Binder substitutions against a bacterial MmcQ/YjbR family DNA-binding protein

Target sequence: MDDVQLERVRRLCLRFPEAWEKLSHGEPNFFTGKRVFTSFAGQYHEEGRAAIWVPAPPGDQEFLIEHQPEVFFKPPYVGHRGWVGIELERIDVEDLSDHIETAWRMIATKKLQKSYDLGEE

Starting minibinder: MSKKEMFRAWMLARMKLRHRLKRIGDKILGNGDSDDDDDDNTPLGKLITATINAIMAAARQRFRQILAAL

Predicted structure:
């Protein structure tokens, strides 16, 4: 498993307000306050390729897989809820950051999002 | 511009569009400082969410139409 990918995911996730990480079922999960917005999946594939699972807006899971099936996949357990899996080796950091922020904005409270938006000014 | 480059440009535009629509929805609900999203669970909040989802679905379909024309 590639510790470099986990550290990259940490940097991208822990920048958000009230972000913190906790092991769940042996894998790191990233929270904003009480809500999970990214799950690291270091052991999902038999080859040990690193991925994350993130919530996606309705319809986005299918759309992403349709256009870039080499990057996006339907994860187990949460895929039926519209979460999407992202192969970390096959996505650049700018695109990865955008998907993580989309997920965070779906999950975070309005207060946290307002705080984050003001800090970006 | 390749189909992959168009898709990447679309993904960026999608994020900005969804964010702007969510901010408009928050103004309609008259909140922005709540520590939780209880206003989203009201009948009006659910209607706004469904409307945003419908707009995003339409945008995805328009992108598919553009790609099919290439």
């Amino acid at each position: 498993m590639d510790d470099v990918q986990l550290e990259r995911v940490r940097r991208l996730c822990l920048r958000f307000p009230e972000a913190w990480e906790k092991l769940s079922h042996g894998e790191p999960n990233f929270f904003t306050g009480k809500r999970v917005f990214t799950s690291f999946a270091g052991q999902y594939h038999e080859e040990g390729r690193a991925a994350i699972w993130v919530p996606a807006p309705p319809g986005d899971q299918e759309f992403l897989i349709e256009h870039q099936p080499e990057v996006f996949f339907k994860p187990p357990y949460v895929g039926h809820r519209g979460w999407v899996g992202i192969e970390l080796e096959r996505i650049d950091v700018e695109d990865l950051s955008d998907h993580i922020e989309t997920a965070w904005r779906m999950i975070a409270t309005k207060k946290l999002q307002k705080s984050y938006d003001l800090g970006e000014e | 511009m390749s189909k992959k480059e168009m898709f990447r440009a679309w993904m960026l535009a999608r994020m900005k569009l969804r964010h702007r629509l969510k901010r408009i929805g928050d103004k309609i609900l008259g909140n922005g400082d709540s520590d939780d999203d209880d206003d989203d669970n009201t009948p009006l909040g659910k209607l706004i969410t469904a409307t945003i989802n419908a707009i995003m679905a339409a945008a995805r379909q328009r992108f598919r139409q553009i790609l099919a024309a290439l």

All structures and binding changes described here were predicted by computation, and none was measured.

1. The first step put glutamate in place of Gly32, a binder loop residue that only grazed target Lys110, Lys111 and Lys114. The variant came out level with its parent, the starting design, in the prediction and was not kept. Glutamate engaged those lysines no more closely, so its complementary charge apparently went unused.

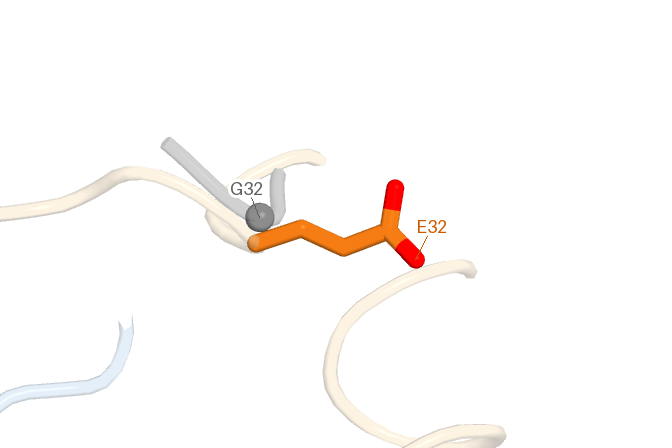
Glutamate (orange) in place of Gly32 (gray), with no target residue (blue in other close-ups) near enough to be drawn. In every panel, a dashed line is a polar contact in that particular model; the discussion ignores those that don't recur across predictions.

2. Tryptophan went in place of binder Asp33, which formed a salt bridge from the loop to target Lys114. Predicted binding was essentially unchanged, and the parent stayed. The ring lay against the same lysine, perhaps making up for the lost charge pair.

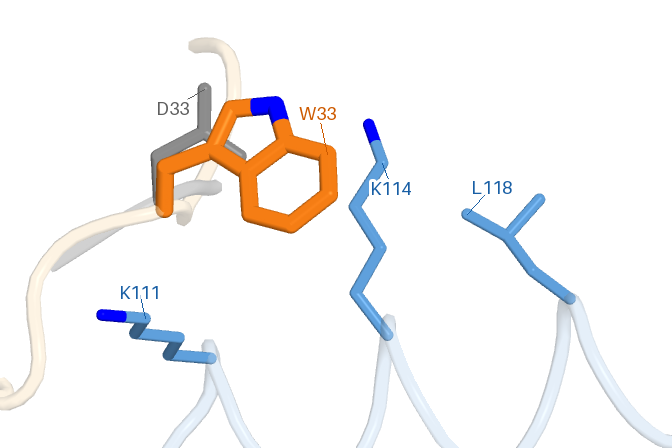
Tryptophan in place of Asp33, with target Lys111, Lys114 and Leu118.

3. In the binder's second helix, methionine was tried in place of Arg64, which rested on target Phe63 and paired with Glu66. This came out behind in the prediction. Methionine kept the Phe63 contact but could not form the salt bridge, and binder Arg60 lost its hydrogen bond to target Pro58. Nonpolar contact alone seemed insufficient here.

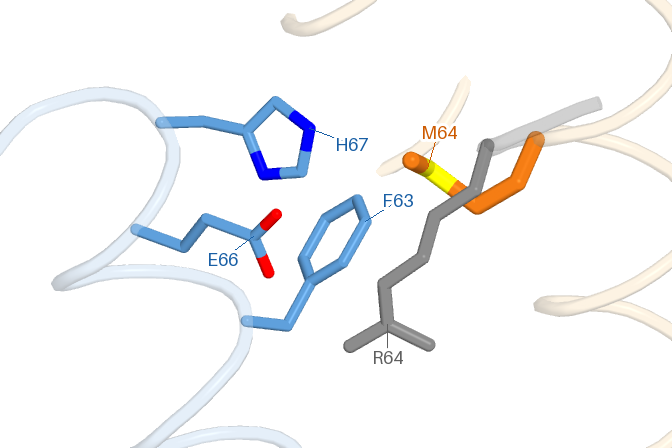
Methionine in place of Arg64, with target Phe63, Glu66 and His67.

4. This step combined glutamine in place of binder Lys4 with leucine in place of Arg60. Lys4 only brushed target Glu70, whereas Arg60 hydrogen-bonded to the target backbone at Pro58, lay against Gly59 and Phe63, and paired with Asp60. The prediction put the variant far behind, and it could not be placed reliably on the target. Loss of the arginine's polar contacts was the likelier cause, though neither substitution was tested alone.

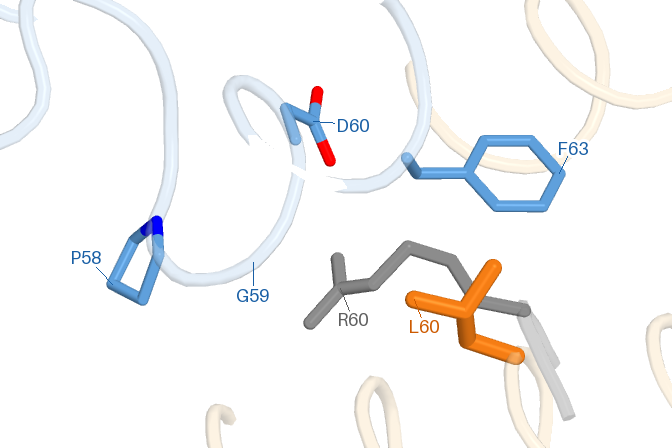
Leucine in place of Arg60, with target Pro58, Gly59, Asp60 and Phe63.

5. Asparagine went in place of Asp37, the binder loop's salt-bridge partner for target Arg35. Variant and parent were about even in the prediction, so the parent remained. Asparagine hydrogen-bonded to the backbone of target Lys110 instead, suggesting that the salt bridge was replaceable.

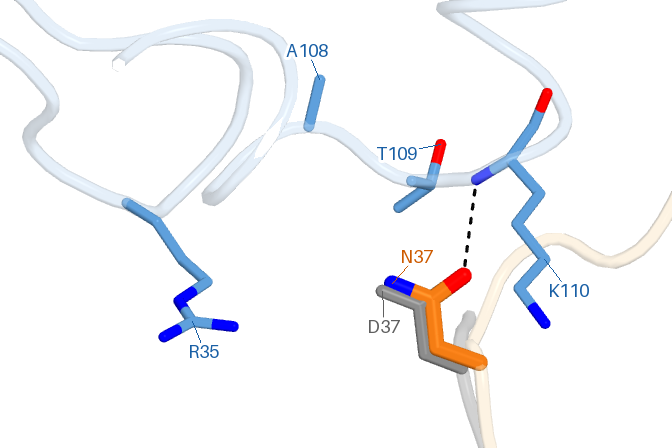
Asparagine in place of Asp37, with target Arg35, Ala108, Thr109 and Lys110.

6. Near the end of the binder's second helix, phenylalanine was put in place of Leu67, which scarcely reached target His67. The prediction showed no real change, and leucine stayed. The larger ring did settle against His67, but this contact probably added little.

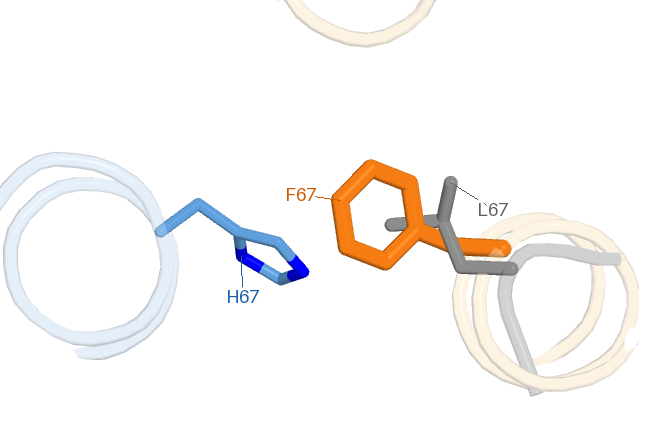
Phenylalanine in place of Leu67, with target His67.

7. Threonine was tried in place of binder Ser34, whose backbone hydrogen-bonded to that of target Lys111. It finished level in the prediction and was not carried forward. Threonine only skimmed target Lys110 and Lys111, so the backbone bond appeared dispensable in this parent.

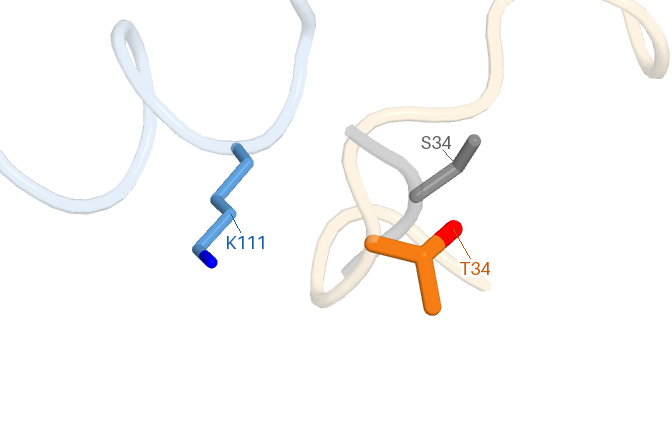
Threonine in place of Ser34, with target Lys111.

8. The binder received leucine in place of Asp39 and lysine in place of Arg60. Asp39 lightly touched target Lys110, while Arg60 held target Pro58, Gly59, Asp60 and Phe63. The pair came out behind the parent in the prediction. Leucine found no lasting contact; lysine touched Phe63 and hydrogen-bonded to the Gly59 backbone but lacked the Asp60 salt bridge. Positive charge alone may not have replaced arginine's branched hydrogen-bonding group, although the loop substitution could have shared the blame.

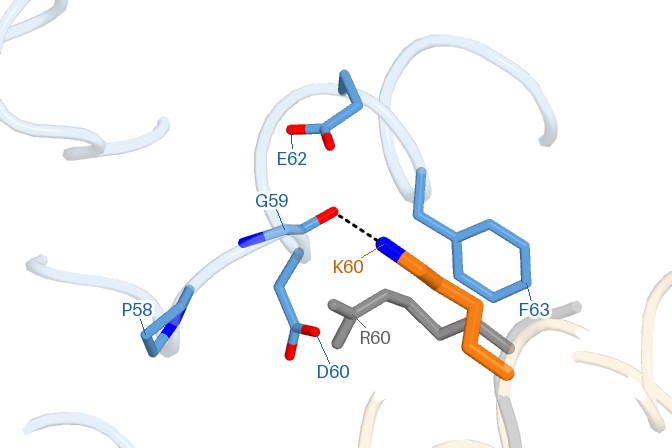
Lysine in place of Arg60, with target Pro58, Gly59, Asp60, Glu62 and Phe63.

9. Proline went in place of binder Asp37, the loop residue paired with target Arg35. In the prediction this variant came out far ahead, and it became the parent. Proline nestled against target Arg35 and Thr109. Nearby, binder Ser34 gained a backbone hydrogen bond to target Lys110, and binder Asp35 exchanged its salt bridge to Lys111 for a hydrogen bond to Thr109. Since asparagine had removed the same charge without benefit, proline's ring probably helped through its packing and by restricting the loop to a suitable shape.

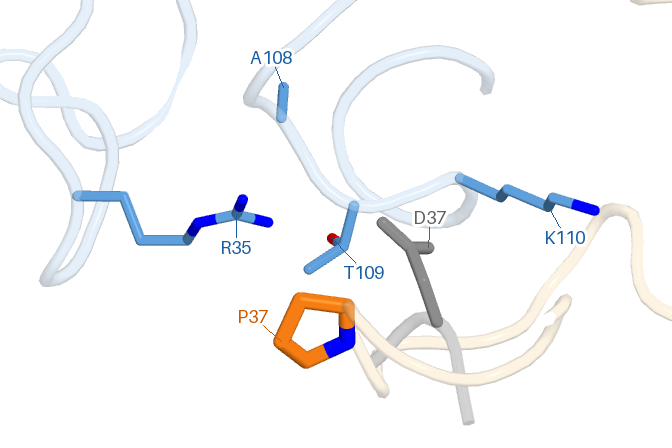
Proline in place of Asp37, with target Arg35, Ala108, Thr109 and Lys110.

10. Lysine in place of binder Leu12 was combined with alanine in place of Asp39. Leu12, in the first helix, hardly touched target Asp98, and Asp39 now rested against target Lys110. The combination came out ahead in the prediction, and both substitutions were carried forward. Lys12 formed salt bridges with target Glu94, Asp95 and Asp98, while Ala39 only grazed Lys110. A positive charge facing that acidic helix was a plausible explanation, but the two effects were not separated.

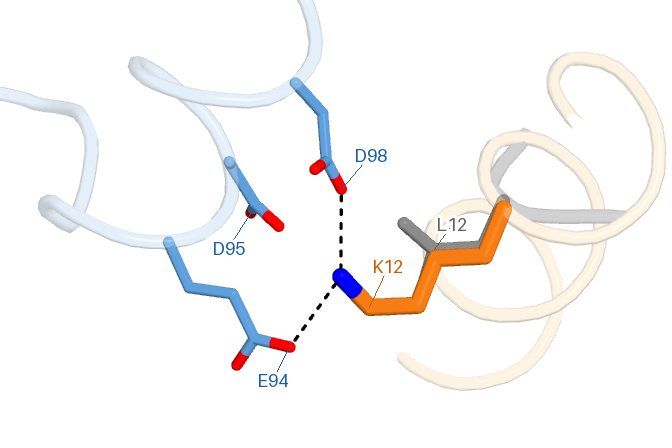
Lysine in place of Leu12, with target Glu94, Asp95 and Asp98.

11. Isoleucine was put in place of binder Leu67, still in marginal contact with target His67. Predicted binding held steady, and the parent was retained. Isoleucine made no consistent contact with the target. Together with step 6, this suggested that the position contributed little.

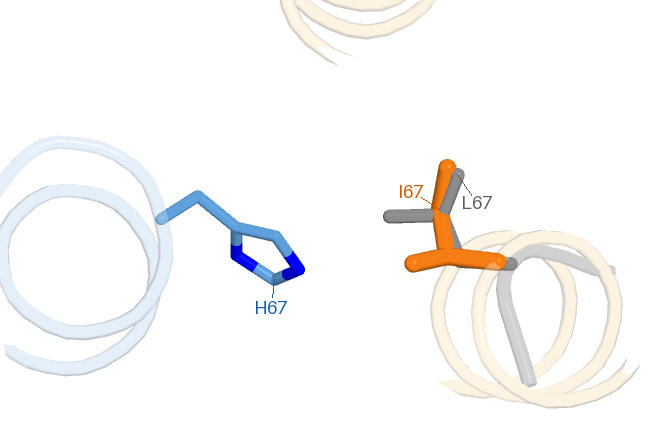
Isoleucine in place of Leu67, with target His67.

12. Tyrosine went in place of binder Arg60, which bonded to target Pro58 and Asp60 and lay against Gly59 and Phe63. The variant fell behind in the prediction. Tyrosine retained only the Phe63 contact, and binder Asn53 and Arg64 lost their packing against target Pro58 and Phe63, respectively. As a lone substitution, it gave the clearest sign that arginine's polar contacts mattered here.

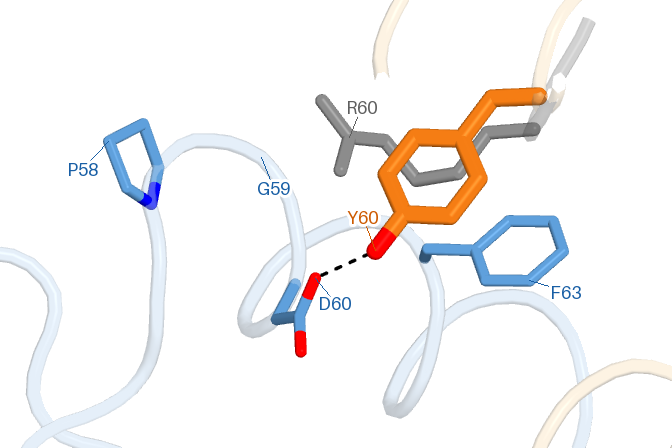
Tyrosine in place of Arg60, with target Pro58, Gly59, Asp60 and Phe63.

13. This step put serine in place of binder Met11, which leaned on target Leu64, and phenylalanine in place of Arg60, with its contacts to target Pro58, Gly59, Asp60 and Phe63. The result was far behind the parent in the prediction. Serine scarcely reached the target, phenylalanine touched only Phe63, and binder Phe7 lost target Leu64 and Gln68. Weakening the hold of both helices at once may have explained the size of the drop.

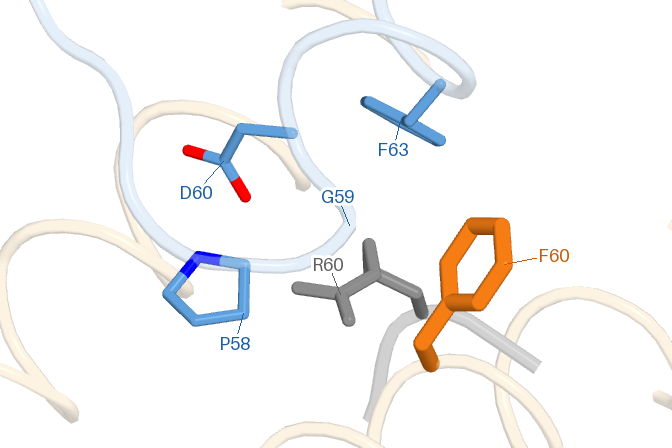
Phenylalanine in place of Arg60, with target Pro58, Gly59, Asp60 and Phe63.

14. In the binder's first helix, leucine was tried in place of Arg14, which formed a salt bridge with target Asp60. The prediction placed it ahead, making it the new parent. Leucine joined the nonpolar side chains around target Phe63, and binder Met15 shifted from target Glu101 to His99. Because binder Arg60 still paired with Asp60, covering the aromatic ring was probably worth more than another charge partner.

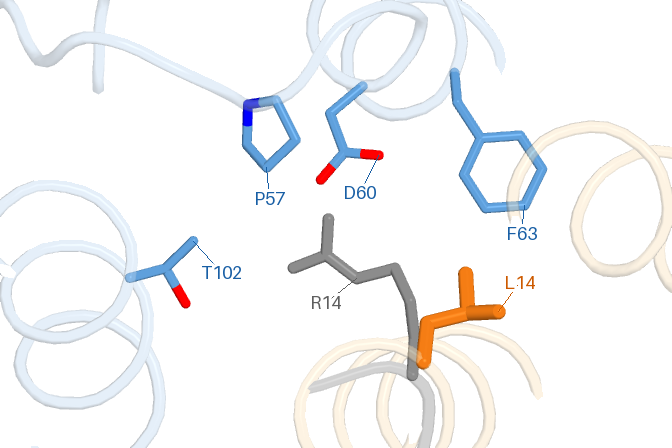
Leucine in place of Arg14, with target Pro57, Asp60, Phe63 and Thr102.

15. Isoleucine in place of binder Phe7 came together with tyrosine in place of Arg8. Phe7 sat among target Phe63, Leu64, His67 and Gln68, and Arg8 paired with target Asp92 and Asp95. This variant came out far behind in the prediction. Isoleucine had no stable contact, tyrosine merely brushed His67, and binder Trp10 and Met11 came away from target Phe63 and Leu64. The first helix seemed to have shifted on losing both its aromatic anchor and the neighboring salt bridges, though each substitution's share was unknown.

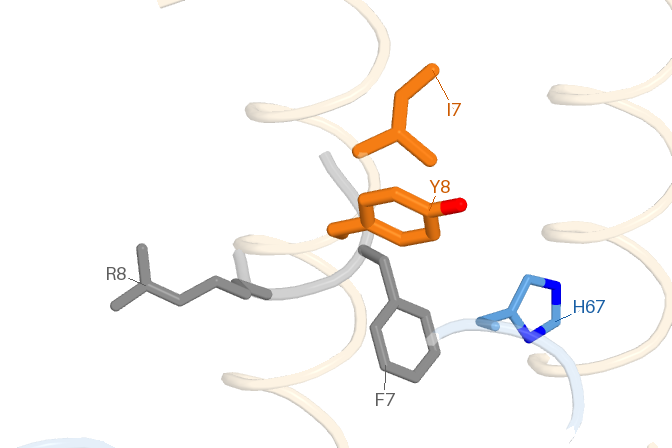
Isoleucine in place of Phe7 and tyrosine in place of Arg8, with target His67 and the parent overlaid on the new pose.

16. Tyrosine went in place of binder Arg18, which lay against target Pro57, and alanine in place of Ser34, whose backbone bonded to target Lys110 and Lys111. The prediction left the pair behind the parent. Tyrosine kept the Pro57 contact, but alanine made no lasting contact, and binder Asn31 and Pro37 lost hold of target Lys110 and Arg35, respectively. A loosened loop was a likely cause, although a cost from tyrosine could not be excluded.

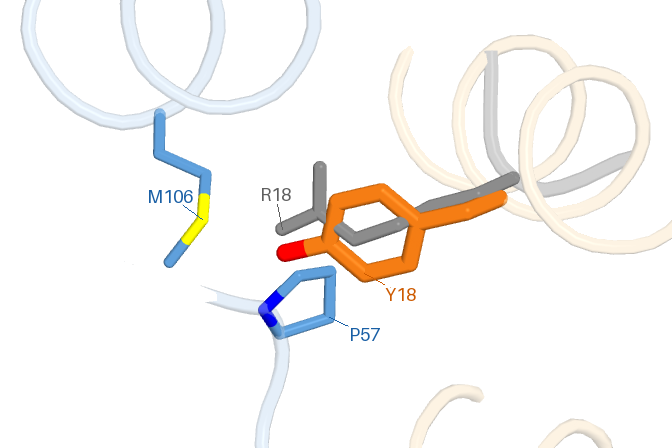
Tyrosine in place of Arg18, with target Pro57 and Met106.

The best design overall was that of step 14, which came out far ahead of the start in the prediction and had a confidently modelled interface. It carried lysine in place of Leu12, leucine in place of Arg14, proline in place of Asp37 and alanine in place of Asp39.

Final sequence: MSKKEMFRAWMKALMKLRHRLKRIGDKILGNGDSDDPDADNTPLGKLITATINAIMAAARQRFRQILAAL

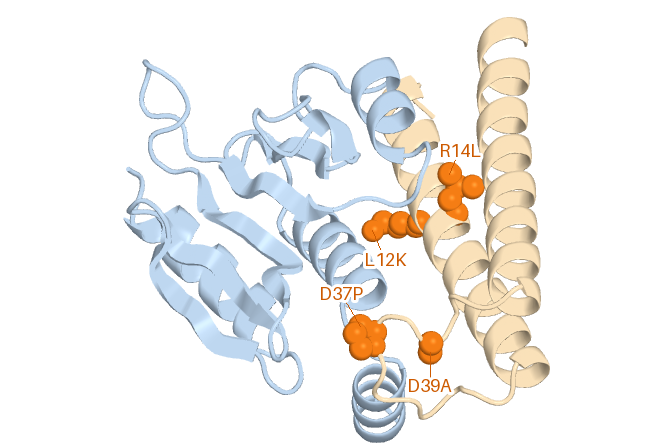
The final complex, with the target pale blue, the binder pale orange and side chains that differ from the start as orange spheres.

The predictions favored a nonpolar cluster around target Phe63, Leu64 and His67, supplied by the binder's aromatic Phe7, Trp10 and Phe63 along with Met11 and Leu14. Around it they favored positive binder side chains facing target acids: Arg60 at Asp60, Arg64 at Glu66 and, on evidence from paired substitutions only, Arg8 and Lys12 at the stretch from Asp92 to Asp98. In the binder loop they favored proline at position 37 against target Arg35, with the backbone at position 34 bonded to target Lys110 and Lys111.

The predictions argued against replacing binder Arg60, as every variant lacking it fell behind, and against methionine at position 64. Giving up Phe7 with Arg8, or Arg18 with Ser34, was also unfavorable. Extra charge at binder position 32 and larger rings at positions 33 and 67 brought no predicted benefit.